# Mutating a nanobody against a bacterial MPN domain protein

The target is an MPN domain-containing protein from a Deltaproteobacteria bacterium. Its site combines loops bearing aromatic residues, prolines and arginines with helices carrying acidic and nonpolar side chains.

Target sequence: MVIGIYLSTLELMRDLKISSYVLDMMLRHAEREYPNEACGIVIGPKTKRVALGVFPVKNIQDELHARDPQRYPRQAKTAYQMDPKEVKVVEKEAESKAFEPKLFYHSHPDHAVYFSDEDKAMACPWGEPSYPEVGHVVISVEQGKARAASEFYWNSMTKTFEERKLR

The starting binder is a nanobody of 121 residues: QVQLQESGGGLVQAGGSLRLSCTYSGQTGNILAFGWFRQAPGKERETVATIFFGIGMNQYADAVKGRFTISRDNAKDTVYLEMNSLKPEDTAVYYCASLRLLSDDTFKYNWGQGTQVTVSS

Co-folded model of the target and the binder:
């Protein structure tokens, strides 16, 4: 009767598989966008806990700031907004393959890995996560080189985000 | 301050459609999200749909997926909720809400006054 206890324990662990290839693609995108924040989406099969397809998404924060600096006071060096047109392309690609979002990612140029109160508010604007199964990867890029990355994921039992280091 | 004003509610027969509008004005800097919520008599307010400015994906409650669509028109400073295939259980007061990040790194929620939607059988 010991087998049942072990299966229960395994179901509580964070077990989304992120290959070194998928991680490297996110890190290289973050380096290419330095000194701006990079952002993007990683998709994978609905039936498996694996992150497979990395989709870099244009950060339109500078365009928004240029258009209306009072409404969008921050620039792409310290903020991001994913281009909604490109996000729709990713959604369509995922639907065509029976895939779903597994990770959202963004980078912090010249700052450490940290899941800020703003990041938490964007994930949980009304107090609960809008995408409770999707992890949030934050990448630190210092002087143009990726130095650290972590996934922040929702624990529905504790009602908090937990950190898993990826690099 | 952000001011939110809903419009477009009314009485409609089951199977019908309505489009709600939420016009926003005032100090609208650094908005992170808009949401539509509803509250039926004797029930708690519930999330209906969210539009995120950062991620750019929209989120819907299960009960309205495939029937409702949230969208925004930045030129008109308006967020919409297109409601199709309406059911009597959609009857509620519908509220628009916004979330802003303020310059002191605190968060500010703003709510509209609400608009009544009544779906008759």
């Amino acid at each position: 009767m010991v087998i049942g206890i072990y299966l229960s324990t395994l179901e509580l662990m964070r077990d989304l598989k992120i290959s070194s290839y998928v991680l490297d693609m996110m890190l290289r995108h973050a380096e290419r966008e330095y000194p701006n924040e990079a952002c993007g989406i990683v998709i994978g099969p609905k039936t498996k806990r694996v992150a497979l397809g990395v989709f870099p998404v244009k950060n339109i924060q500078d365009e928004l700031h240029a258009r209306d600096p009072q409404r969008y006071p921050r620039q792409a060096k310290t903020a991001y907004q994913m281009d909604p047109k490109e996000v729709k392309v990713v959604e369509k690609e995922a639907e065509s393959k029976a895939f779903e979002p597994k990770l959202f990612y963004h980078s912090h140029p010249d700052h450490a890995v940290y899941f800020s109160d703003e990041d938490k508010a964007m994930a949980c604007p009304w107090g609960e996560p809008s995408y409770p199964e999707v992890g949030h990867v934050v990448i630190s890029v210092e002087q143009g080189k990726a130095r650290a990355a972590s996934e922040f994921y929702w624990n529905s039992m504790t009602k908090t985000f937990e950190e898993r280091k990826l690099r | 301050q952000v001011q939110l004003q809903e419009s477009g509610g009314g009485l409609v027969q089951a199977g019908g459609s309505l489009r709600l509008s939420c016009t926003y004005s005032g100090q609208t800097g650094n908005i992170l999200a808009f949401g539509w919520f509803r509250q039926a008599p004797g029930k708690e307010r519930e999330t209906v749909a969210t539009i995120f400015f950062g991620i750019g994906m929209n989120q819907y409650a299960d009960a309205v997926k495939g029937r409702f669509t949230i969208s925004r028109d930045n030129a008109k400073d308006t967020v919409y909720l297109e409601m199709n295939s309406l059911k009597p259980e959609d009857t509620a007061v519908y509220y628009c809400a916004s979330l802003r990040l303020l310059s002191d790194d605190t968060f500010k929620y703003n709510w509209g006054q609400g608009t009544q939607v009544t779906v008759s059988s």

Numbering is sequential along each chain and follows no antibody scheme. All structures and binding changes here come from a prediction model, with nothing measured in the lab. Each variant is made from, and compared with, the best design so far, called the incumbent.

## 1. G29->E

Binder G29, in CDR1, only grazes target Q70 and R71. With G29->E, the nanobody is a weaker predicted binder, and the starting design stays. E29 rests against target R71 and P73, so the contacts do not explain the loss. The loop may need glycine's backbone freedom.

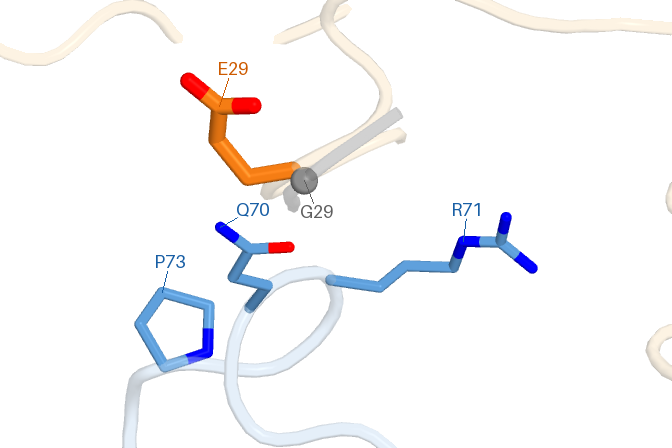
G29->E is shown with the old residue in gray, the new side chain in orange, and target Q70, R71 and P73 in blue. Dashes in these pictures mark polar contacts in a single prediction; the description keeps to bonds found in a majority of the models.

## 2. T50->I

Binder T50, in CDR2, hydrogen bonds to target W126 and packs against it. What follows from T50->I is a large predicted impairment of binding, and the mutation is dropped. The model cannot place this variant with confidence. Isoleucine keeps threonine's branching but trades the hydroxyl for nonpolar bulk, which probably sacrifices a useful hydrogen bond.

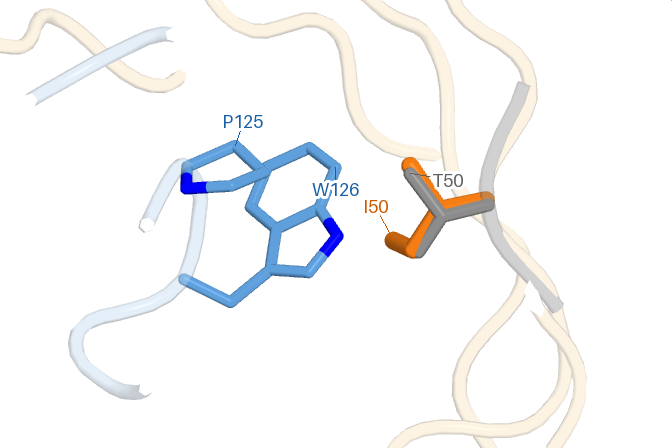
T50->I is laid onto the incumbent's pose beside target P125 and W126.

## 3. A97->M

Binder A97, at the base of CDR3, also lies against target W126. Predicted affinity goes down with A97->M, so alanine stays. M97 still contacts W126, while binder M57 trades packing against target Y131 for a backbone hydrogen bond to it. The longer side chain may shift how the whole nanobody sits.

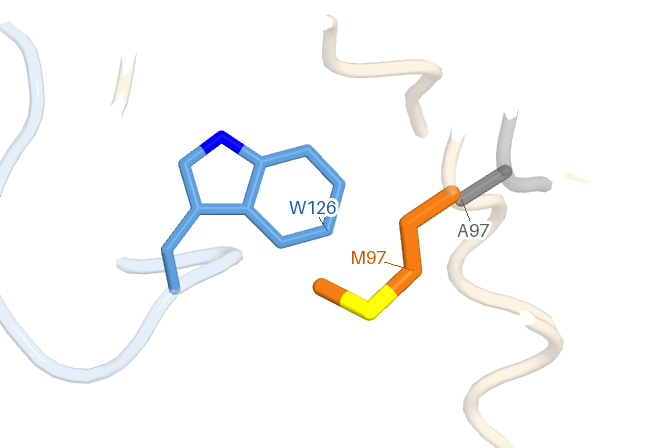
A97->M is shown with target W126.

## 4. G35->Q

Binder G35, in CDR1, makes only faint contact with target W126. The G35->Q variant shows greatly reduced predicted binding and is discarded. No reliable pose emerges. A plausible reading is that glycine, having no side chain, leaves space that the tryptophan needs.

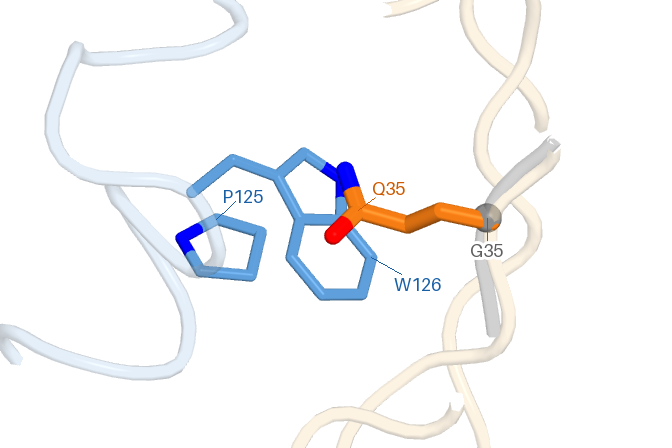
G35->Q is overlaid on the incumbent's pose with target P125 and W126.

## 5. N30->L/L32->V/G54->N

In CDR1, binder N30 shares a backbone hydrogen bond with target R71 and touches P73, while binder L32 meets target M122. In CDR2, G54 bonds backbone to backbone with target M82. For N30->L/L32->V/G54->N, the model expects binding to fall, and none of the three is kept. The pose is uncertain, and the loss cannot be assigned to any one mutation.

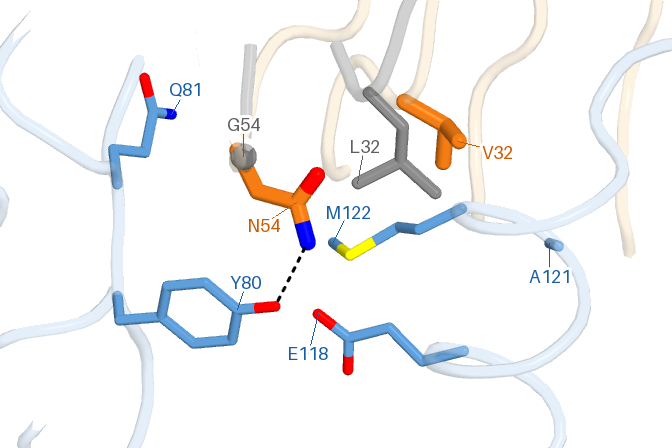
G54->N and L32->V appear with target Y80, Q81, E118, A121 and M122.

## 6. L99->E

Binder L99, in CDR3, leans on target P125 and W126. Computed against the incumbent, L99->E is strongly negative for binding, so leucine remains. There is no trustworthy pose to inspect. A carboxylate pressed against these rings would probably shed water without finding a charged partner in return.

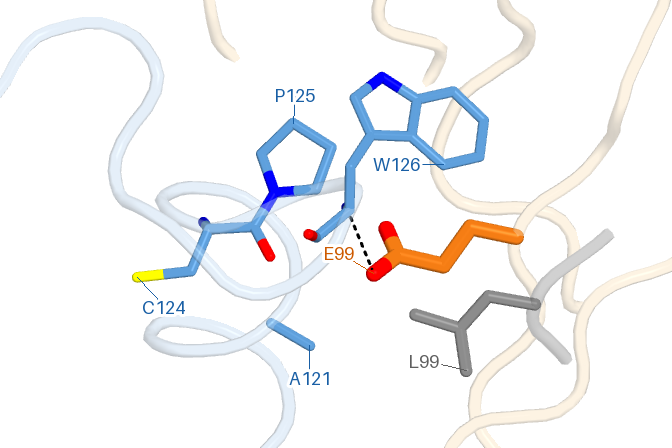
L99->E is shown among target A121, C124, P125 and W126.

## 7. G54->L

Binder G54, the backbone partner of target M82, now changes alone. G54->L makes a much weaker predicted binder and is rejected. The model settles on no dependable arrangement. Leucine may crowd the close approach of the two backbones, or disfavor a loop shape that glycine adopts easily.

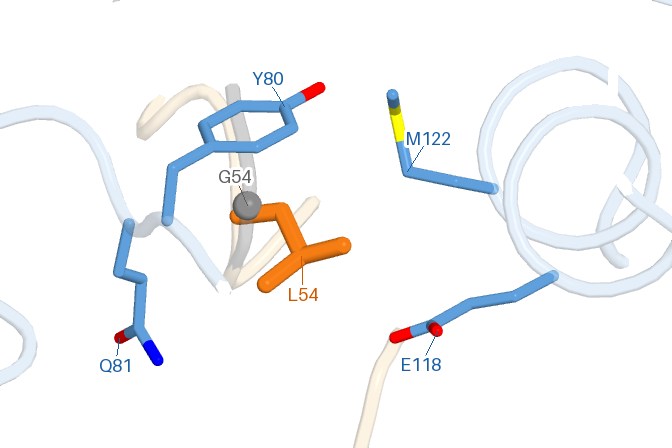
G54->L is drawn with target Y80, Q81, E118 and M122.

## 8. L101->R

Binder L101, in CDR3, sits against target E118. The predicted consequence of L101->R is a large enhancement of binding, and this variant becomes the incumbent.

R101 keeps the contact with E118 and adds a salt bridge to it. It also lies against target R74, and binder D105 now meets target D117, both pairings of like charges. The likely lesson is that giving the acidic E118 a positive partner outweighs those repulsions.

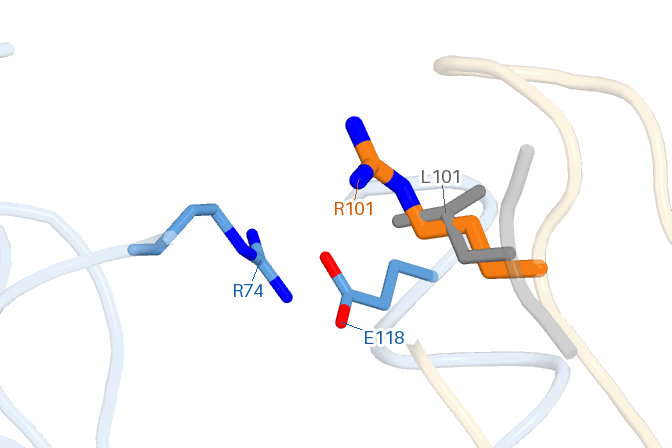
L101->R is shown with target R74 and E118.

## 9. T28->N/F34->L/T50->I

In CDR1, binder T28 hydrogen bonds to target R71, and binder F34 brushes target W126, to which binder T50 is hydrogen bonded. With T28->N/F34->L/T50->I, predicted affinity drops, and the incumbent stands.

N28 has no stable contact, L34 remains marginal, and I50 touches W126 without bonding, as binder W111 now does too. The lost hydrogen bonds are plausible causes. T50->I is unfavorable alone in variant 2, but each mutation's share here is unresolved.

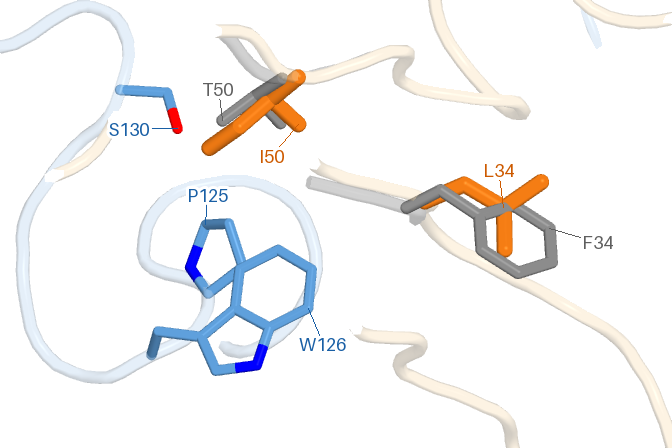
T50->I and F34->L appear with target P125, W126 and S130.

## 10. G35->L

Binder G35 lies just within reach of target W126. The G35->L variant shows sharply reduced binding in the prediction and is set aside. It has no reliable pose. Since polar glutamine and nonpolar leucine fare alike here, size seems a likelier problem than polarity.

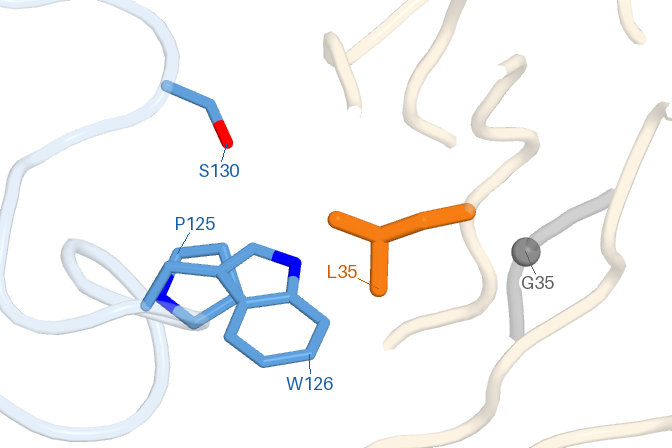
G35->L is shown near target P125, W126 and S130.

## 11. F52->I

Binder F52, in CDR2, lies across target P125, S130 and Y131. For F52->I, the model expects binding to rise, and I52 joins R101 in the incumbent. Isoleucine packs against target M122 and P125. A smaller, branched side chain may fit this space more comfortably while keeping it hydrophobic.

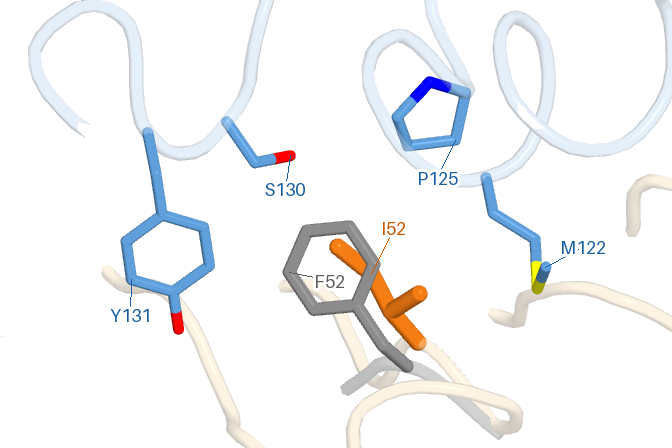
F52->I is drawn with target M122, P125, S130 and Y131.

## 12. F53->Y

Binder F53, in CDR2, skims target Q81. Computed against the incumbent, F53->Y is flat for binding and is not adopted. Y53 makes only glancing contact with target Y72, Q81 and M82, and binder I55 gains packing against target Y131. The added hydroxyl apparently finds no useful partner.

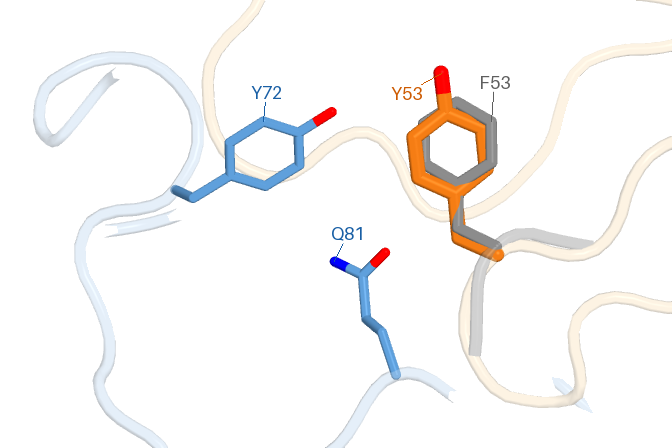
F53->Y is shown beside target Y72 and Q81.

## 13. F34->Y/G54->R/F107->L

Binder F34 grazes target W126, binder G54 pairs with the backbone of target M82, and F107 in CDR3 covers target D117, E118 and A121. F34->Y/G54->R/F107->L gives a weaker predicted binder, leaving the incumbent unchanged.

R54 keeps the backbone bond, hydrogen bonds to the backbone of target Y80, and forms salt bridges with target E118 and D119. However, L107 retains only A121, Y34 stays marginal, and binder T28 and N30 lose their hold on target R71 and P73. These losses may outweigh the new salt bridges, though no single mutation can be blamed.

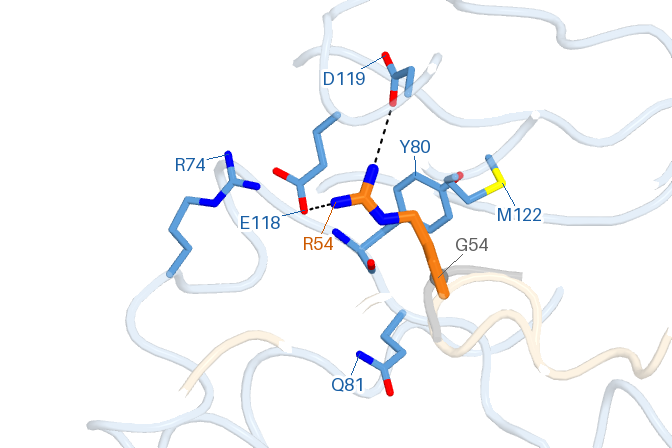
G54->R appears with target R74, Y80, Q81, E118, D119 and M122.

## 14. G56->S/D105->T/K108->E

Binder G56, in CDR2, scarcely reaches target V87. In CDR3, D105 lightly touches target D117, and binder K108 has no consistent contact. G56->S/D105->T/K108->E brings a predicted enhancement of binding, and all three mutations enter the incumbent.

S56 hydrogen bonds to the backbone of target M82 and packs against M82 and P84. Nearby, binder G54 gains a backbone hydrogen bond to target Q81, and binder I55 gains contact with target M82 and Y131, although binder I52 loses target M122 and P125. T105 and E108 remain peripheral. Closer seating of CDR2 is an attractive explanation, but the two charge changes could also contribute.

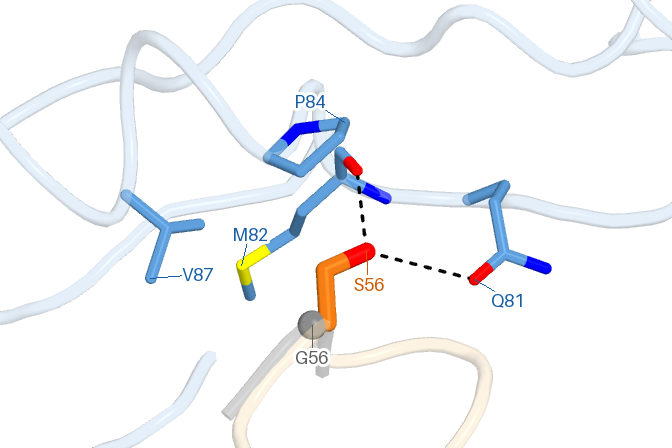
G56->S is shown with target Q81, M82, P84 and V87.

## 15. Q59->F

Binder Q59, in CDR2, hydrogen bonds to the backbone of target S130 and to target Y131, against which it also packs. Predicted affinity is level with Q59->F, so glutamine stays. F59 simply rests on S130. Perhaps the lost bonds are worth little more than bonds to water, or the ring's packing compensates.

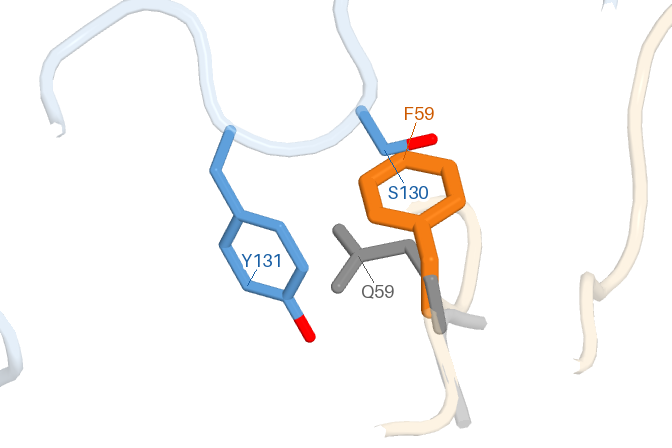
Q59->F is drawn beside target S130 and Y131.

## 16. T50->S

Binder T50 still offers target W126 both a hydrogen bond and packing. The T50->S variant shows essentially unchanged predicted binding, and threonine is retained. S50 keeps the bond without the packing, and binder I52 loses contact with target Y131. Read alongside T50->I, this suggests that a small side chain with a hydroxyl matters more here than nonpolar contact.

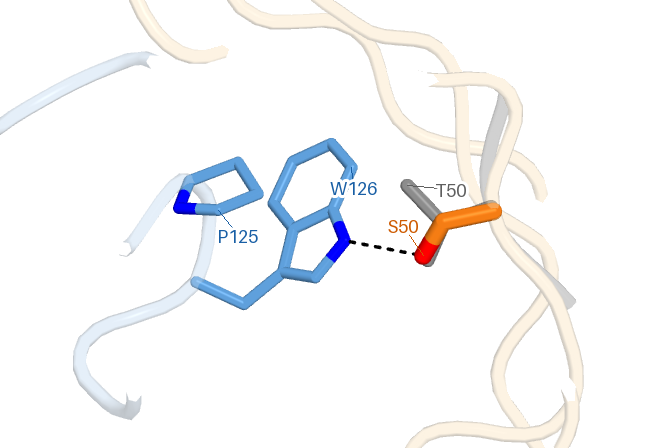
T50->S is shown with target P125 and W126.

## The best design

The overall best carries F52->I/G56->S/L101->R/D105->T/K108->E. It is predicted to bind far better than the starting nanobody, and its interface is modelled with confidence.

Its sequence: QVQLQESGGGLVQAGGSLRLSCTYSGQTGNILAFGWFRQAPGKERETVATIIFGISMNQYADAVKGRFTISRDNAKDTVYLEMNSLKPEDTAVYYCASLRRLSDTTFEYNWGQGTQVTVSS

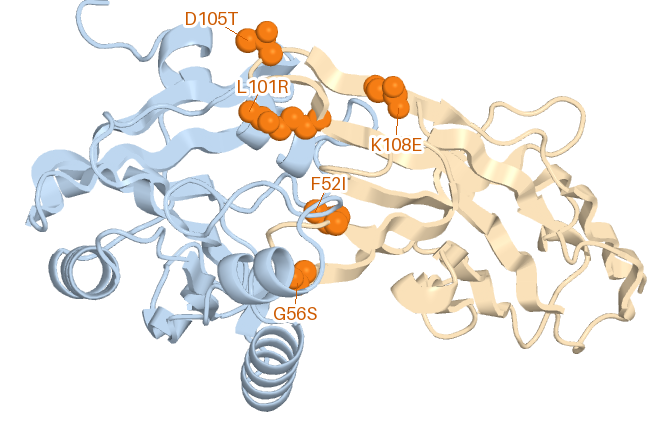
The whole final complex shows the target in pale blue, the binder in pale orange, and side chains that differ from the start as orange spheres.

## What this target wants from a binder

The predictions favor a snug, mostly nonpolar enclosure for target P125 and W126, built from binder A33, F37, A97, L99 and Y109. Within it, they prefer glycine at binder position 35, alanine over methionine at 97, and threonine or serine at 50 to hydrogen bond with the tryptophan.

At target E118, they favor a positive partner, with arginine at binder position 101 giving the largest predicted gain. In CDR2, they favor isoleucine over phenylalanine at 52 and glycine at 54 against the backbone of target M82, while binder I55 and M57 cover the nonpolar surface around target F104. Serine at binder position 56 suits this region, though its support comes only in combination with T105 and E108. Binder positions 53 and 59 tolerate the aromatic replacements tried.

The predictions argue against bulk at binder positions 35, 54 and 97, glutamate at 29 or 99, and isoleucine in place of the hydroxyl-bearing residue at 50. More tentatively, they discourage gaining contacts in one place at the cost of CDR1's hydrogen bonds to target R71.